Designing a minibinder for BPI fold-containing family B member 3-like isoform X1

The target is BPI fold-containing family B member 3-like isoform X1, from Bifurcata.

Target sequence: MTGSGSANLTKGAGKQFLTTDLSSVIPKISEKFSTPQPLVVKIRDSKFPLISMNSKSTMVQQALFTDVCTSGQTVLHLQANSIFKATLSVSDGKLFISLSQKSFDIVQASSSIGSSNAQKLHDWINSIYTHSYLPAMNGMLSRGITLPSILNDKWIKVNIALFQVLQGHRRMA

Starting binder: MSKREKKLKKLRKLLEKELKKIAERDNVEIGDPIIEYENGKLYVPIFYDYKDEGLPANVEFIFEVPEEEMLKD

Computed backbone of the complex, before any changes:
Amino acid sequence: MTGSGSANLTKGAGKQFLTTDLSSVIPKISEKFSTPQPLVVKIRDSKFPLISMNSKSTMVQQALFTDVCTSGQTVLHLQANSIFKATLSVSDGKLFISLSQKSFDIVQASSSIGSSNAQKLHDWINSIYTHSYLPAMNGMLSRGITLPSILNDKWIKVNIALFQVLQGHRRMA
Amino acid sequence: MSKREKKLKKLRKLLEKELKKIAERDNVEIGDPIIEYENGKLYVPIFYDYKDEGLPANVEFIFEVPEEEMLKD
Repeated sequence: MTGSGSANLTKGAGKQFLTTDLSSVIPKISEKFSTPQPLVVKIRDSKFPLISMNSKSTMVQQALFTDVCTSGQTVLHLQANSIFKATLSVSDGKLFISLSQKSFDIVQASSSIGSSNAQKLHDWINSIYTHSYLPAMNGMLSRGITLPSILNDKWIKVNIALFQVLQGHRRMA
Repeated sequence: MSKREKKLKKLRKLLEKELKKIAERDNVEIGDPIIEYENGKLYVPIFYDYKDEGLPANVEFIFEVPEEEMLKD
């Protein structure tokens, strides 16, 4: 309900992340955990997504926090900025949104279990966003957002499926 | 109350009524709508929160509405 949410992610198909998945990213993880342990990858949205709509393209900017945890211990904290491209369509009074990855940048990262390889960390987290987080978001968006018909009926001269929302502009009270 | 303010109030009430129907039908929480008119533009941000499936969405509609259209009966 509020402006933040979190999600625990999996590899898909019921598979879980393991500490061995991080061994090339944070080599010392195998010294800390001699047997594979489950990892929980938790993504938190730090603010409302910014949606900019027009007839040509829509971009969604999110600041995301990611925690990677094992055995109740957080082993990796990071903050990322992700920009998704939105493809919009209107059908039967519903707005359908489909997101694809446009850019992904890690802003800050820290590890409690040793230094990480920055490029391998970027690639690993980006893969999780692309293959786990984004499909989960698209799954939720696929039901469609029912648009109020009264706005359309009342303002027939502005019967455009989408108005441009200025990026970063918010008028919520 | 100005003529514009009366029309915005009426529109808000009608929109609230429709949004309540949508919320029940689609099992989604929808915040109270905000409707503002400024610089020839009507701003209608609507906040949707899909329960148990967890992704809030904020959709803002912006219509260019000339003052004369806004004040029409």

Nothing here was tested in an assay: all structures and effects on binding are a model's predictions.

Design 1. Would E to S at position 60, in the binder's third strand, disrupt binding? Prediction: no, binding looks undisturbed. E60 has no stable contact with the target. In a shifted pose, serine makes a backbone hydrogen bond with target A161 and rests against F163, for no evident benefit. The starting binder remains the reference, the best design so far.

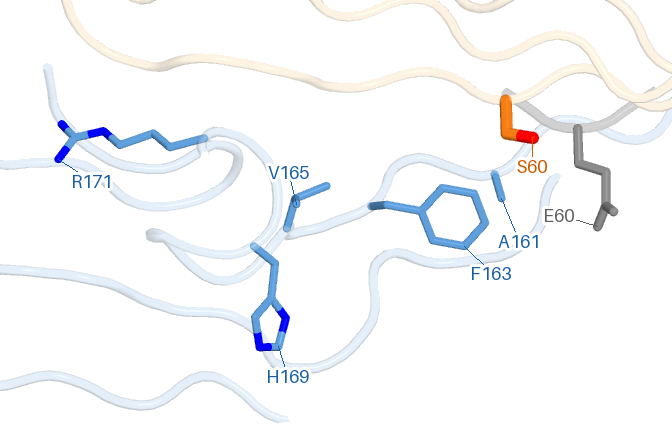
E to S at position 60 near target A161 and F163, with the old side chain gray, the new one orange and target residues blue. These views use one predicted model apiece and draw its polar contacts as dashes; only those that persist from model to model count as bonds in the text.

Design 2. Would E to V at position 18, with D to F at position 49, make the binder better? Prediction: probably not; it looks far worse, and no reliable pose emerges. Binder E18, in the helix, lies against target P148 and S149 and hydrogen-bonds to S149 and the I150 backbone. Valine's side chain cannot make such bonds, a plausible cause, although the mutation at the noncontacting D49 may contribute.

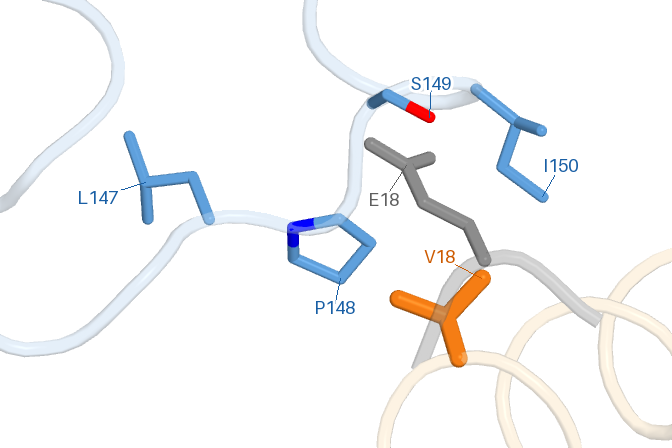
E to V at position 18 beside target P148, S149 and I150.

Design 3. Does E to Q at position 36, in the first strand, reduce affinity? Prediction: no, affinity seems steady. Neither residue holds a contact with the target, so this charge appears dispensable. The pose shifts, bringing binder L11 against target I150 and binder F61 against target L95 and I145, but the reference stays.

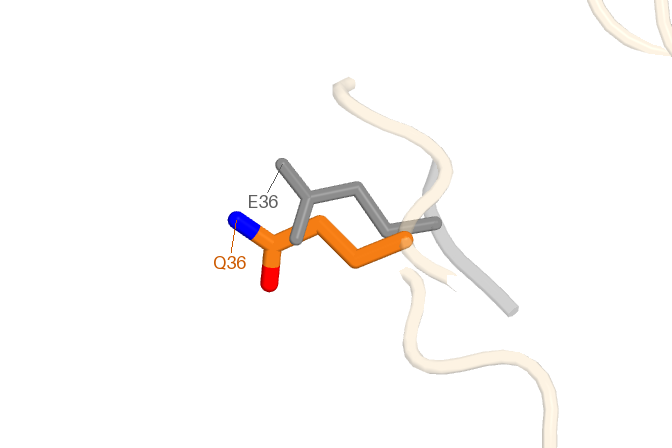
E to Q at position 36, with no target residue close enough to draw.

Design 4. May I ask whether E to D at position 36, with Y to W at position 50, is bad news for binding? Prediction: yes, it's bad news. Binder Y50, in the second strand, leans on target R143, whereas tryptophan meets M140 instead. Position 36 still makes no stable contact. The pose shifts, adding backbone bonds along the third strand but separating binder F61 from target L147. The larger ring may fit poorly, though it is not tested alone.

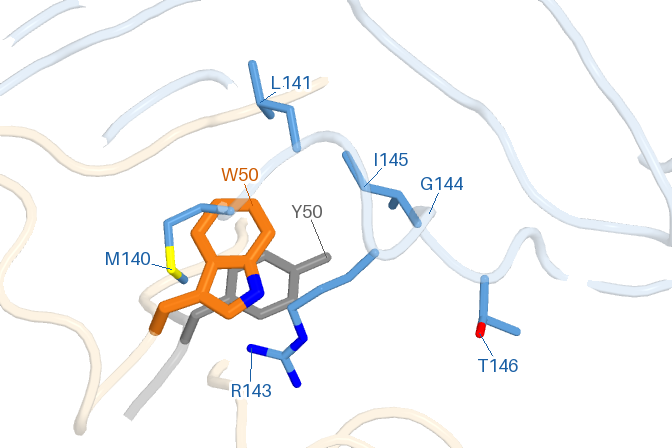
Y to W at position 50 near target M140, R143 and I145.

Design 5. Would D to N at position 26, with Y to L at position 50, disrupt binding? Prediction: yes, severely, leaving no dependable pose. In the reference, binder D26 hydrogen-bonds to target T146 from the helix. Asparagine could still bond but lacks the charge, while leucine removes the ring that meets target R143. Either change could matter.

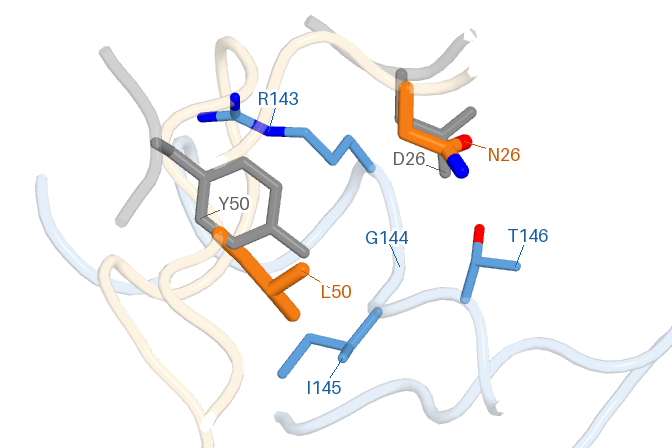
D to N at position 26 and Y to L at position 50 near target R143 and T146.

Design 6. Would I to M at position 22, with D to G at position 26, make the binder better? Prediction: probably not; it looks worse, and its placement is uncertain. Binder I22 sits against target T146 and P148. Methionine is more flexible, and glycine both removes the side chain that bonds to T146 and tends to loosen helices. Their effects cannot be separated.

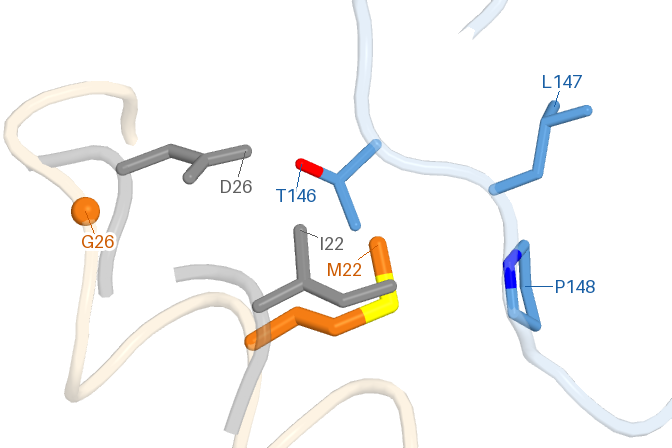
I to M at position 22 and D to G at position 26 beside target T146 and P148.

Design 7. Does E to K at position 18, with L to V at position 42, reduce affinity? Prediction: yes, affinity seems to fall sharply, with no trustworthy pose. Lysine reverses the charge and cannot accept hydrogen bonds from the target's S149 region. Binder L42 has no stable target contact but might support the fold. Together with design 2, this suggests E18 matters, though it is never changed alone.

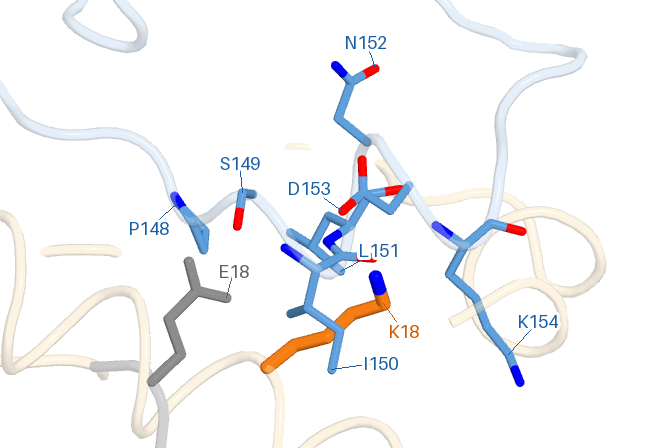
E to K at position 18 near target P148, S149 and I150.

Design 8. Is E to D at position 36, with E to H at position 53, bad news for binding? Prediction: yes, it is, and the pose becomes doubtful. Binder E53, in a loop, touches target M140 and forms a salt bridge with R143. Histidine has no negative charge to offer that arginine, which may explain the decline, but a cost from D36 cannot be excluded.

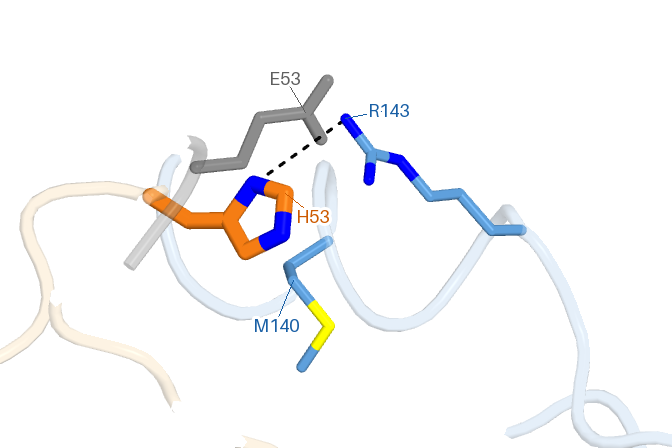
E to H at position 53 beside target M140 and R143.

Design 9. Would F to Q at position 63, in the third strand, disrupt binding? Prediction: no, it enhances binding. Binder F63 rests on target L151; glutamine keeps that contact and also reaches N152. A flexible polar side chain may suit this border between hydrophobic and polar residues better than an aromatic ring does. This design becomes the reference.

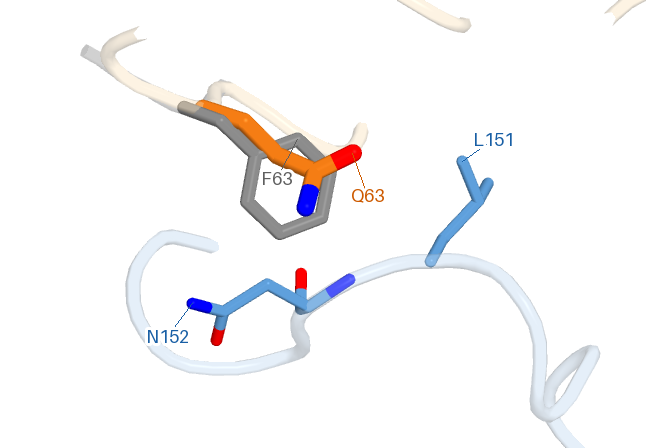
F to Q at position 63 beside target L151 and N152.

Design 10. Would Y to L at position 50, on its own, make the binder better? Prediction: probably not; it looks worse. In the current reference, binder Y50 lies against target R143 and I145, while leucine only grazes M140 and R143. Tyrosine's long, flat ring seems to span a gap that leucine cannot fill, so Y50 stays.

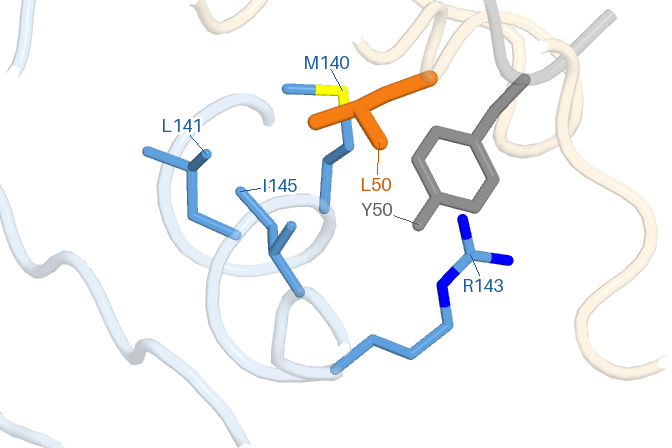
Y to L at position 50 near target M140, R143 and I145.

Design 11. Does P to A at position 45, with P to W at position 56, reduce affinity? Prediction: no, affinity seems to increase. Binder position 45 has no stable target contact either way. At position 56, tryptophan keeps proline's packing and backbone bond with target A161 and adds contact with F163. New backbone bonds join binder G54 to target F163 and binder E60 to target I156, although binder L15 and L55 each lose a contact. Aromatic packing could help, as could removing prolines, which often interrupt strand pairing. Both mutations enter the reference.

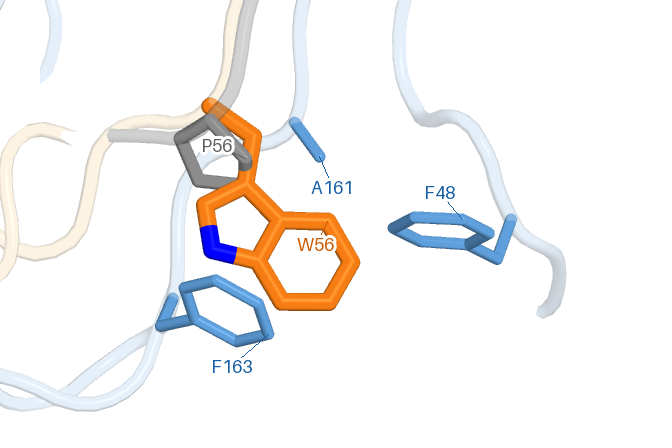
P to W at position 56 near target F48, A161 and F163.

Design 12. Might I ask whether E to A at position 60 is bad news for binding? Prediction: yes, it's bad news. Binder E60 now makes backbone bonds with target I156 and K157 and lies along K157. Alanine merely brushes that stretch, and the backbone bond from binder I62 to target K154 disappears. Serine was tolerated when this position had no stable contact; with the strands paired, a long acidic side chain beside the lysine appears useful.

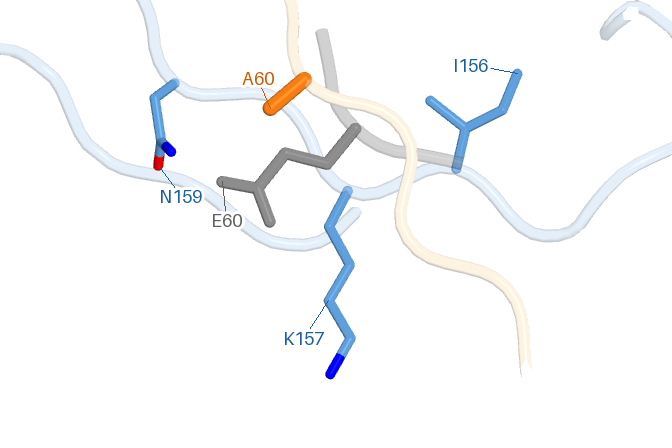
E to A at position 60 near target I156, K157 and N159.

Design 13. Would Y to E at position 50, with V to L at position 59, disrupt binding? Prediction: yes, binding is weakened. Glutamate trades the ring's packing for a salt bridge with target R143. Binder V59 nestles among target L95, L147 and V158, but leucine keeps only L95, and binder I62 again loses its backbone bond. The new charge pair apparently cannot offset the lost packing, though either mutation could be responsible.

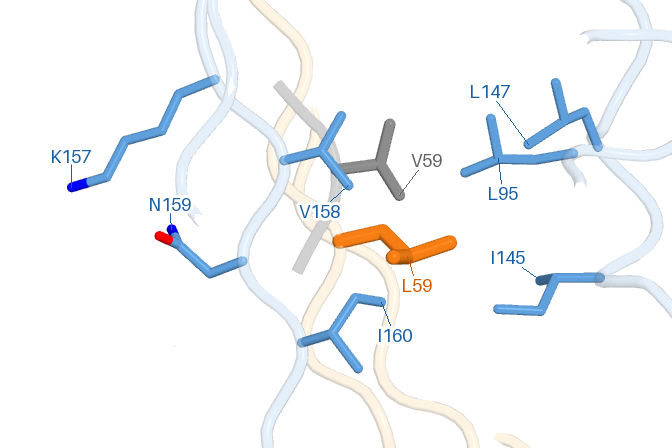
V to L at position 59 among target L95, L147 and V158.

Design 14. Would I to L at position 46, in the second strand, make the binder better? Prediction: probably, yes. Both side chains rest on target P148, and elsewhere binder N58 gains a hydrogen bond to target N159. Leucine's different branching may let the binder settle more snugly, but the contacts offer no direct explanation. This becomes the reference.

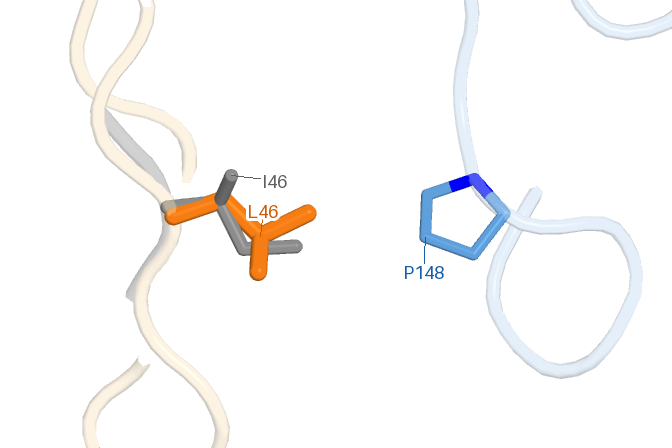
I to L at position 46 beside target P148.

Design 15. Does V to D at position 59 reduce affinity? Prediction: yes, affinity seems to drop steeply, and no convincing pose remains. Binder V59 fits against target L147 and V158. Aspartate would bury a charge among these hydrophobic side chains, which is probably costly, and it favors strands less than valine does.

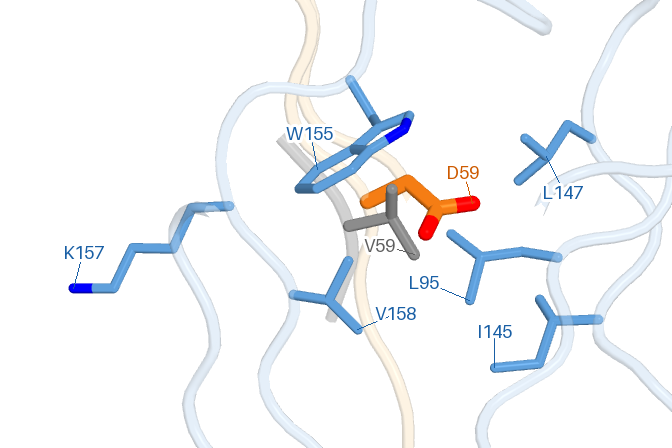
V to D at position 59 near target L95, L147 and V158.

Design 16. Is W to L at position 56 bad news for binding? Prediction: yes, it is. Leucine preserves both the backbone bond with target A161 and the contact with F163, and binder I22 even gains a contact with target P148. The contacts alone do not explain the decline; perhaps tryptophan's broad ring covers the phenylalanine more fully.

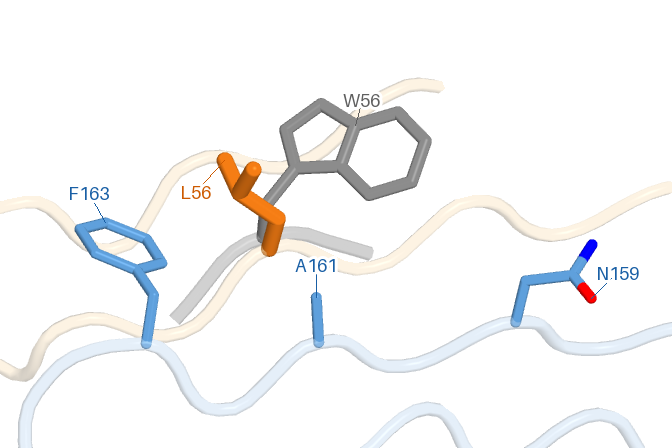
W to L at position 56 beside target A161 and F163.

Design 17. Would W to E at position 56 disrupt binding? Prediction: yes, binding is impaired. Glutamate also keeps the links to target A161 and F163. Binder A57 picks up target I145, but binder Y50 loses it, and binder N58 loses a hydrogen bond to target N159. With both leucine and glutamate falling short, this site seems to prefer a large aromatic surface.

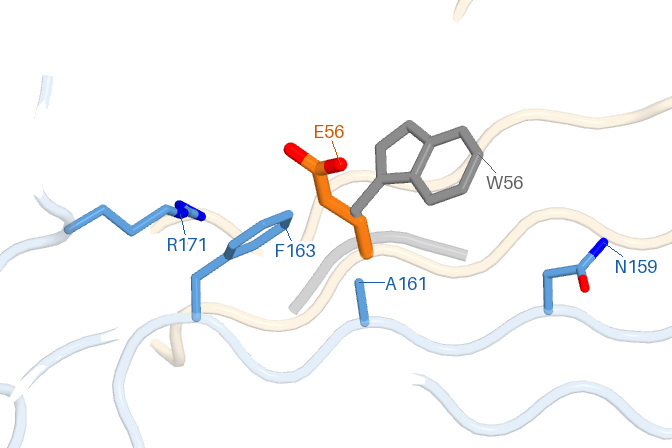
W to E at position 56 near target N159, A161 and F163.

The best overall is design 14, which carries P to A at position 45, I to L at position 46, P to W at position 56 and F to Q at position 63. It is predicted to bind far better than the starting binder, with a confidently modelled interface.

Final binder: MSKREKKLKKLRKLLEKELKKIAERDNVEIGDPIIEYENGKLYVALFYDYKDEGLWANVEFIQEVPEEEMLKD

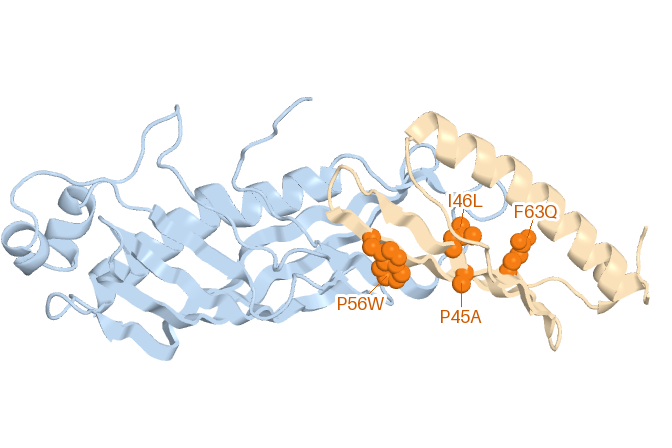
The whole final complex, with the target pale blue, the binder pale orange and the side chains that differ from the start as orange spheres.

What does this target want? The predictions favor a binder strand, positions 54 to 62, that pairs through its backbone with target K154 to F163. Along it they favor tryptophan at 56 against target F163, a compact hydrophobic valine at 59 against L147 and V158, and glutamate at 60 beside K157. Binder F61 adds hydrophobic packing on target L147 and L151, and polar glutamine is preferred to phenylalanine at 63.

Nearby, they favor leucine at binder position 46 against target P148 and tyrosine at 50 against I145. They also support keeping binder E18 for hydrogen bonds to target S149, I22 and D26 for T146, and E53 for the salt bridge with R143, although these were only changed in pairs of mutations. The changes to avoid, by these predictions, are a buried charge at 59, a smaller nonaromatic residue at 50 or 56, alanine at 60 and, less certainly, loss of the acidic side chains at 18, 26 and 53.